The target is a PIN domain-containing protein from Candidatus Thermoplasmatota, and the binder is a nanobody.

Target sequence: MRAVILDTNALMMPYQFGINIERELSRLLGVCRIIVPTAVVEEVEKLSQQDGEVGRAATLGLSIIKKRGFRLMECAHKGDDGVIEAALKVDGAIVTNDKELKQKAKELELSVIYLRGGNRLEMEEELL

Starting nanobody: EVQLVESGGGVVQPGGSLRLSCAASGFTSSINAMYWYRQAAGIERELIARIVNDKRRKYVDSVKGRFTISRDNSENTMYLQMNSLRAEDTGLYYCAKVYLGPNSHFIALIWGQGTLVTVSS

Co-folded model of the target and the binder:
């Protein structure tokens, strides 16, 4: 069973692009473990306090975590480093569209799942 | 200051065995992802094995079943047990380890200096 790690922008995708992230991950990987680092939950919680589209996107993301019961993982690092930490600990693929995080993941031989064309998740596998 | 020191390289006959060591010091993060690379003359450095915190191990096909990556109980020293060595395994072997700096913008691999393995008849 593959593990996948969601970053903040992945949790914003359902609102921003109208995608069902769980269904897309199932299409790509079949049964997988969906993990959210606690630093990402904290960031999304902060964003949910904002007015407008960002706040609504973050609020939907939090609702999805709760309703679907995504697994939370406590990490020592915050931000991108927290996502990397989680992925390295469980050898998980990172779900993100952040170019900097994608490049860091590639340098560390971690697989990346990203949104292409505004409507589909795609996977770039590590070479091993 | 972070440091990796490889050891255990040498000359061995085909079919022989060697055990490489990589001693890590100065790393303070709980992340312990470590890698072995090798570089033969005239080609790019290639990843051959990886071990991560959950002890999941991955190998390139050419070494599967012959090489075993592991760590000691302290998790500060990584090993590569190389069995059934072949001429094509000759090269400079590097260890690498993930370094997470105090800022969220500094993630890098730290490299050792390499240890030479020569497989010759």

Residues are numbered sequentially along each chain, not by an antibody scheme. The target site combines hydrophobic helix residues (I84, L88, V90, L108) with charged ones (D81, E85, K89, K104, E107) and loop residues including R2, H77, D91 and E109. Every structure and binding outcome here is computed, and none is measured.

Each trial alters the incumbent, the best design so far, beginning with the starting nanobody. Substitutions always refer to the binder.

## Trial 1

Problem: In CDR3, V98 rests against target L88, while S104 grazes target K78 and D81. What follows from V98→Y and S104→Y?

Solution: Predicted binding is reduced, and the starting design stays. The variant has no reliable pose to inspect. Tyrosine may be too bulky beside target L88, but either substitution could be responsible.

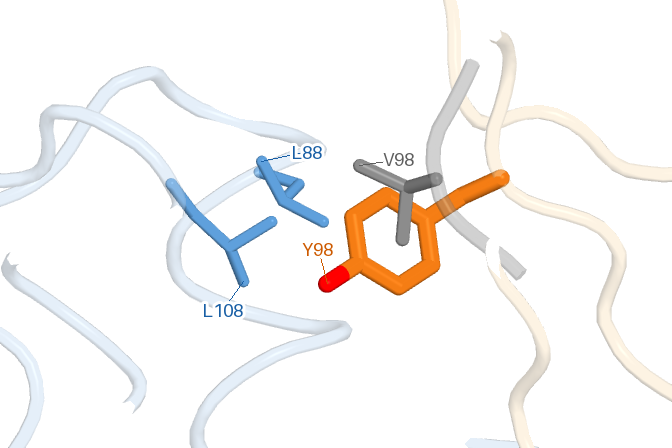
V98→Y near target L88 and L108, with the old side chain gray, the new one orange and target residues blue. The close-ups each come from a single predicted structure, whose polar contacts are dashed; some don't hold up in repeat predictions, and the text doesn't count them.

## Trial 2

Problem: K58 in CDR2 forms a salt bridge with target D91 and touches L128; I107 in CDR3 contacts target D81, I84, K104 and L108. How do K58→S and I107→L fare?

Solution: Predicted binding is about unchanged, so neither is kept. Serine retains only target L128, leucine retains target I84 and L108, and binder D54 loses a backbone hydrogen bond. The salt bridge appears dispensable.

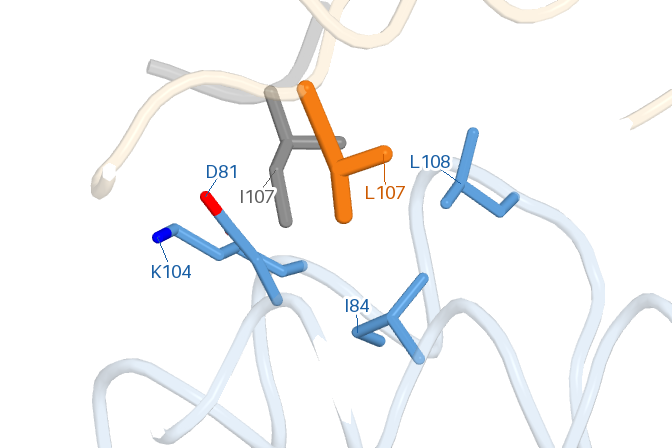
I107→L among target D81, I84, K104 and L108.

## Trial 3

Problem: S29 in CDR1 just brushes target H77. Does S29→N make a difference?

Solution: Computed binding stays roughly level, and the incumbent remains. Asparagine finds no lasting partner, which suggests a peripheral position, although some contacts with target L88 and K89 slip elsewhere.

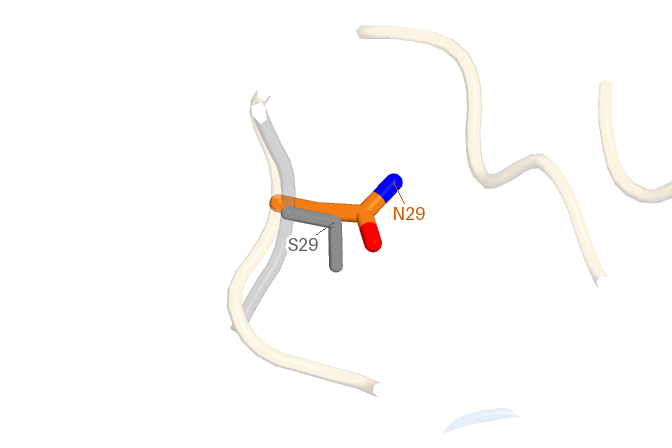
S29→N, with the old binder laid onto the new pose and no target residue close enough to draw.

## Trial 4

Problem: In CDR3, N103 lightly touches target D81, and F106 has no consistent target contact. What do N103→D and F106→T do?

Solution: The modelled interface improves greatly, and both enter the incumbent. Each new residue only grazes target D81, while binder Y35 now packs against target L108. These contacts hardly explain so large a gain. Replacing an unengaged aromatic ring with a small polar group may favor a better loop shape, but the two effects cannot be separated.

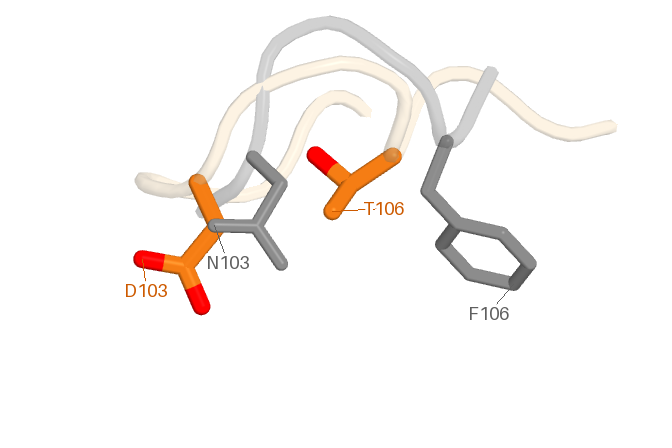
F106→T and N103→D, with no target residue near enough to draw.

## Trial 5

Problem: V52 in CDR2 lies against target D91. What happens with V52→E?

Solution: Computed binding goes down, so valine stays. Glutamate still contacts target D91 but brings negative charge close to both it and target E126. Repulsion probably outweighs a new hydrogen bond from binder Y37 to target E109.

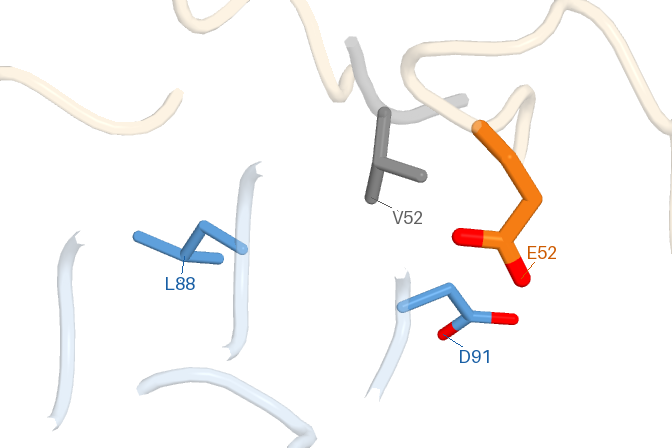
V52→E beside target L88 and D91.

## Trial 6

Problem: In CDR3, the backbone of H105 hydrogen-bonds to target D81, and L109 leans on target L108. How does the design respond to H105→N and L109→F?

Solution: The modelled interface deteriorates, and both are dropped. Asparagine loses the hydrogen bond and merely skims target D81 and K104. Phenylalanine still meets target L108, but binder Y35 stops packing there. Either loss could account for the decline.

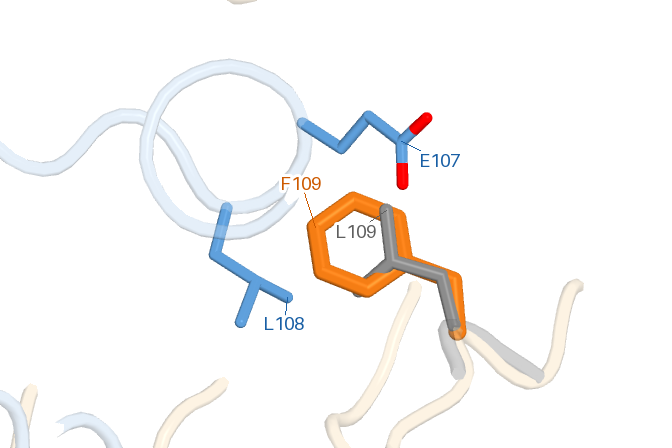
L109→F next to target E107 and L108.

## Trial 7

Problem: A33 in CDR1 touches target L88. In CDR3, L100 contacts target H77 and D81, and the G101 backbone hydrogen-bonds to that histidine. What comes of A33→L, L100→A and G101→L?

Solution: Predicted binding is reduced, leaving the incumbent in place. L33 keeps contact with target L88, but A100 scarcely reaches target H77, and L101 has no stable contact. A looser hold on the histidine is a plausible cause: alanine lacks reach, and glycine may allow a backbone shape that leucine resists.

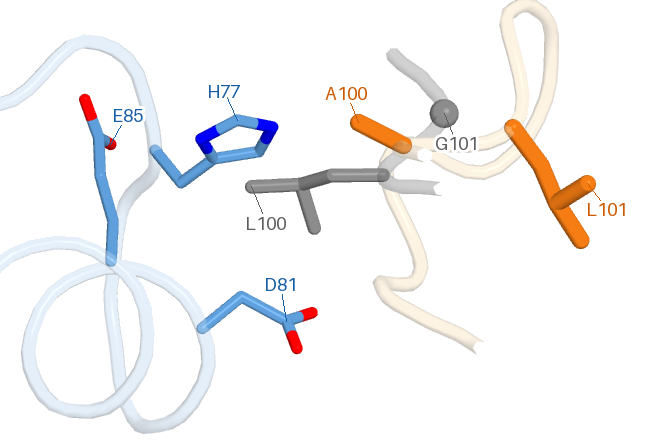
L100→A and G101→L near target H77, D81 and E85.

## Trial 8

Problem: Y35 in CDR1 hydrogen-bonds to the backbone of target L108 and packs against target L108 and E109; V98 meets target L88. What is the effect of Y35→T and V98→A?

Solution: Computed binding goes down sharply, and the pair is discarded. No dependable pose emerges. Threonine probably cannot span the gap that tyrosine bridges, and alanine offers less hydrophobic surface than valine, though neither is tested alone.

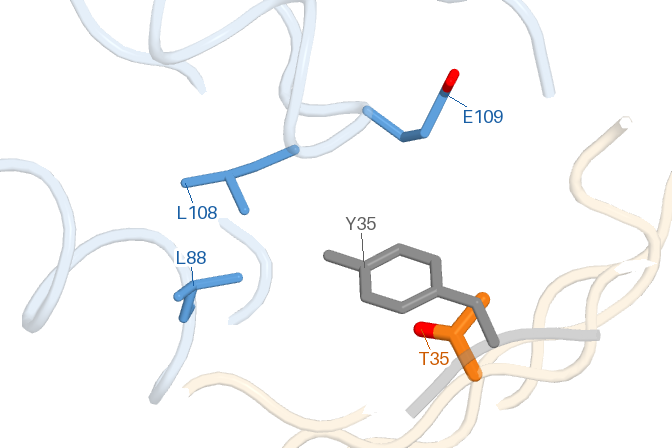
Y35→T with target L88, L108 and E109.

## Trial 9

Problem: S30 in CDR1 makes a hydrogen bond to target K89. How does S30→A fare?

Solution: Predicted binding is essentially unchanged, and serine is retained. Alanine gives up the bond and only brushes target E85. The bond may be worth little because water can satisfy the same polar groups.

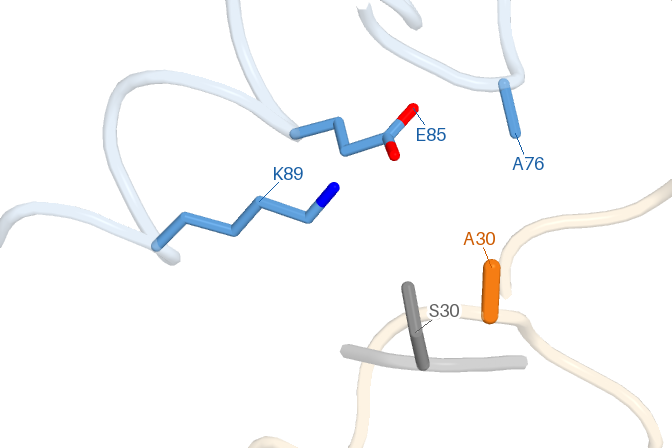
S30→A near target A76, E85 and K89.

## Trial 10

Problem: A33 in CDR1 sits against target L88. What does A33→V do?

Solution: The modelled interface improves, and valine joins the incumbent. It contacts the same leucine, probably filling the space more snugly. Elsewhere, binder Y37 gains a hydrogen bond to target E109, binder L100 shifts from target D81 to E85, and binder Y35 loses its packing with target L108. Leucine at position 33 comes with other changes in trial 7, so the size limit is unknown.

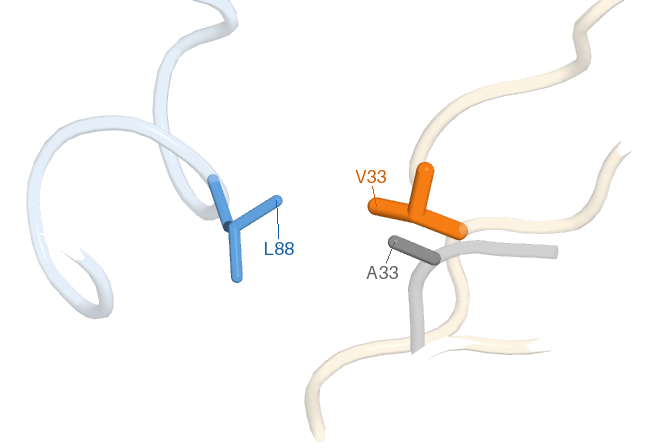
A33→V against target L88.

## Trial 11

Problem: In CDR2, V52 contacts target D91 and D54 has no steady partner; in CDR3, L109 rests on target L108. What results from V52→G, D54→L and L109→K?

Solution: Computed binding goes up, and all three are carried forward. G52 hardly meets the target, but L54 packs against target V90 and D91 and bonds to the latter through its backbone. K109 forms a salt bridge with target E109 and a hydrogen bond to the backbone of target E107. Binder N53 engages target K89, and binder Y35 regains its packing.

Together these gains apparently outweigh the loss of the salt bridges from binder R50, R56 and K58 to target D91. Removing an acid and adding a base may also suit this acidic surface.

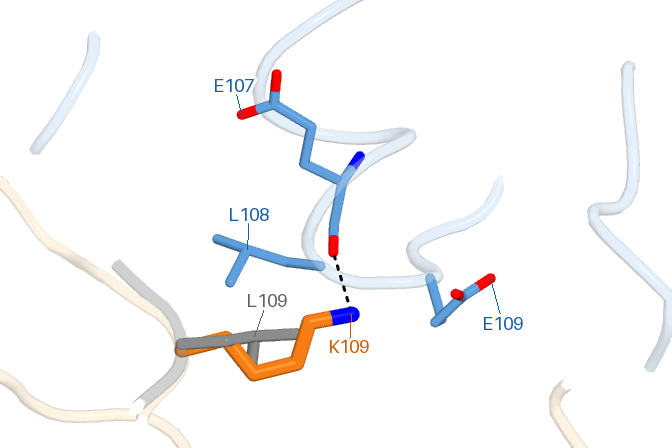
L109→K beside target E107, L108 and E109.

## Trial 12

Problem: R56 in CDR2 contacts target D91 and bonds to its backbone, close to the like-charged target R2. In CDR3, L100 touches target H77 and E85, and I107 touches target D81 and I84. What about R56→K, L100→I and I107→L?

Solution: Predicted binding is reduced, so none is adopted. K56 loses the hydrogen bond yet stays near target R2. I100 only grazes target H77 and L88, L107 trades target D81 for L108, and binder G101 loses its bond to target H77. Side-chain branching seems to matter even when chemistry is conserved. Since I107→L is tolerated in trial 2, suspicion leans toward the other two.

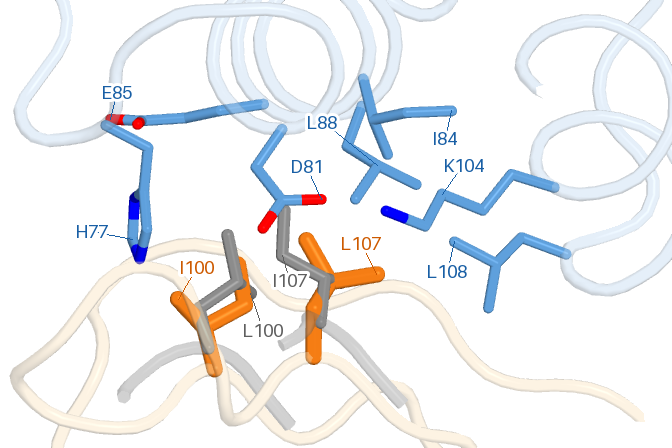
I107→L and L100→I among target H77, D81, I84, E85, L88 and L108.

## Trial 13

Problem: K55 in CDR2 skims target D91, R56 bonds to that residue's backbone near target R2, and S104 in CDR3 brushes target H77. Where do K55→G, R56→S and S104→D lead?

Solution: Predicted binding is improved, giving a new incumbent. S56 hydrogen-bonds to target D91, while G55 and D104 make only glancing contact with target D91 and D81, respectively. The backbone of binder H105 regains its bond to target D81. That bond or less repulsion from target R2 may help, but no single substitution can take the credit.

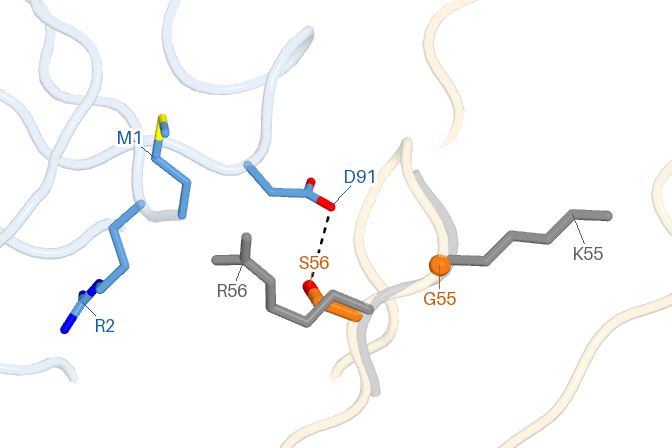
R56→S and K55→G near target M1, R2 and D91.

## Trial 14

Problem: S56 bonds to target D91, K58 forms a salt bridge with target E126 near target R2, and D103 grazes target H77. How do S56→R, K58→N and D103→N play out?

Solution: Computed binding holds about steady, and the incumbent stands. R56 presses against target R2 and D91, N58 touches target L128, and N103 has no lasting contact. One positive charge arrives near target R2 as another leaves, so the effects may cancel. Neither S56 nor D103 seems indispensable in this setting.

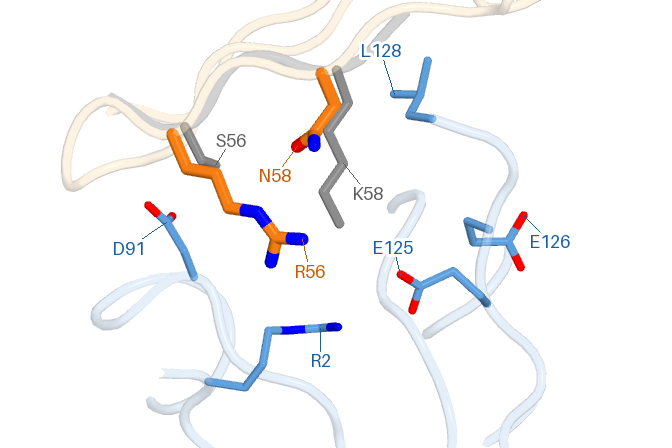
S56→R and K58→N with target R2, D91, E125, E126 and L128.

## Trial 15

Problem: In CDR3, the G101 backbone bonds to target H77, D104 skims target D81, and I107 lies across target H77, D81 and I84. What follows from G101→N, D104→K and I107→N?

Solution: The modelled interface deteriorates, and the set is rejected. N101 loses the bond, K104 finds no steady partner, and N107 keeps only target I84. Binder H105 also loses its bond to target D81. As in trial 7, replacing the glycine may disturb the loop, and a polar residue at 107 probably packs less well.

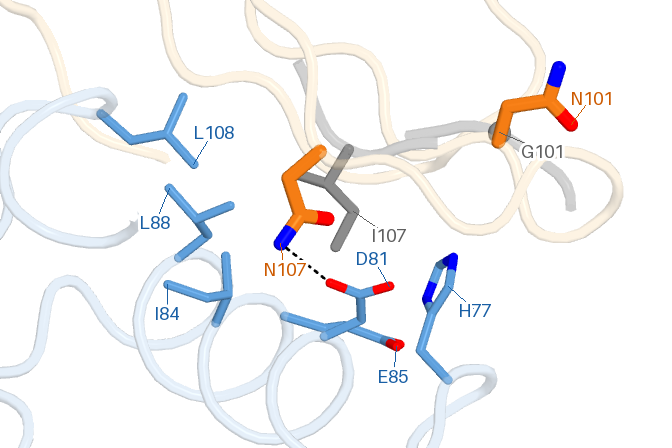
I107→N and G101→N near target H77, D81, I84 and E85.

## Trial 16

Problem: L54 in CDR2 rests on target V90 and D91, and its backbone hydrogen-bonds to the latter. What does L54→K change?

Solution: Predicted binding is effectively unchanged, so leucine stays. Lysine preserves those contacts, and the backbones of binder G55 and S56 add bonds to target D91. Its long aliphatic stem can probably stand in for leucine.

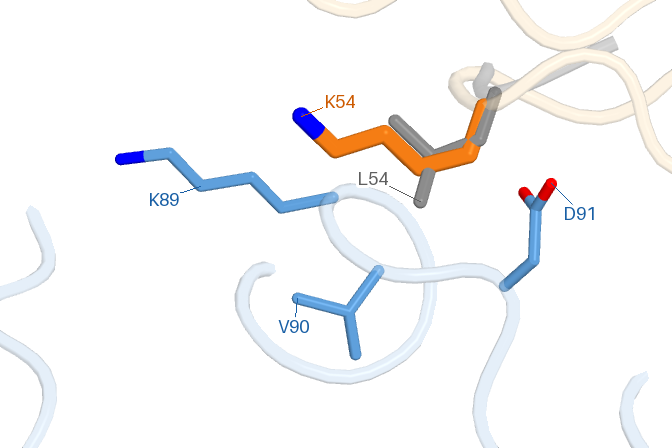
L54→K beside target K89, V90 and D91.

## What the predictions favor

The best design is the incumbent from trial 13, with a confidently modelled interface and predicted binding far better than at the start. It carries A33→V, V52→G, D54→L, K55→G, R56→S, N103→D, S104→D, F106→T and L109→K.

Final nanobody: EVQLVESGGGVVQPGGSLRLSCAASGFTSSINVMYWYRQAAGIERELIARIGNLGSRKYVDSVKGRFTISRDNSENTMYLQMNSLRAEDTGLYYCAKVYLGPDDHTIAKIWGQGTLVTVSS

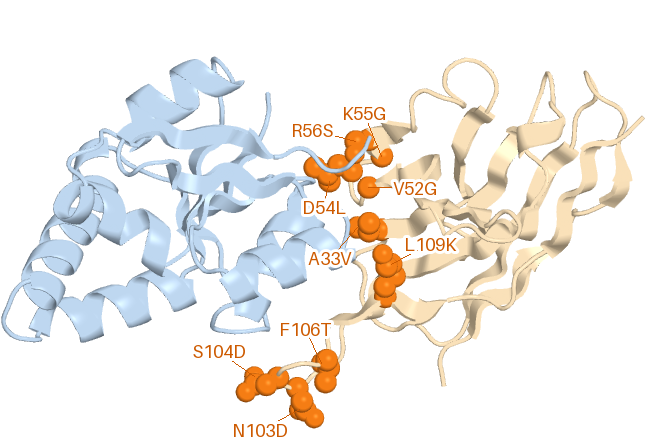
The final complex, with the target pale blue, the binder pale orange and side chains that differ from the start as orange spheres.

The predictions favor compact hydrophobic residues around target L88, supplied by binder I31, V33 and V98. Of all the retained substitutions, only A33→V shows its benefit in isolation. Around target L108 and E109, they favor tyrosines at binder positions 35 and 37 for hydrogen bonding, with lysine at 109 for a salt bridge.

Along target H77, D81 and I84, the preferred CDR3 has leucine at 100, glycine at 101 and an aliphatic residue at 107, with backbone bonds from 101 and 105. Small polar or acidic residues at 103, 104 and 106 accompany predicted gains despite little direct contact. Near target D91, CDR2 seems well served by hydrogen bonds and a side chain with aliphatic surface at 54, without needing salt bridges to that aspartate.

The predictions disfavor glutamate at binder position 52, along with combinations that shrink Y35, resize V98, replace L100 or G101, or break the CDR3 backbone bonds to target H77 and D81.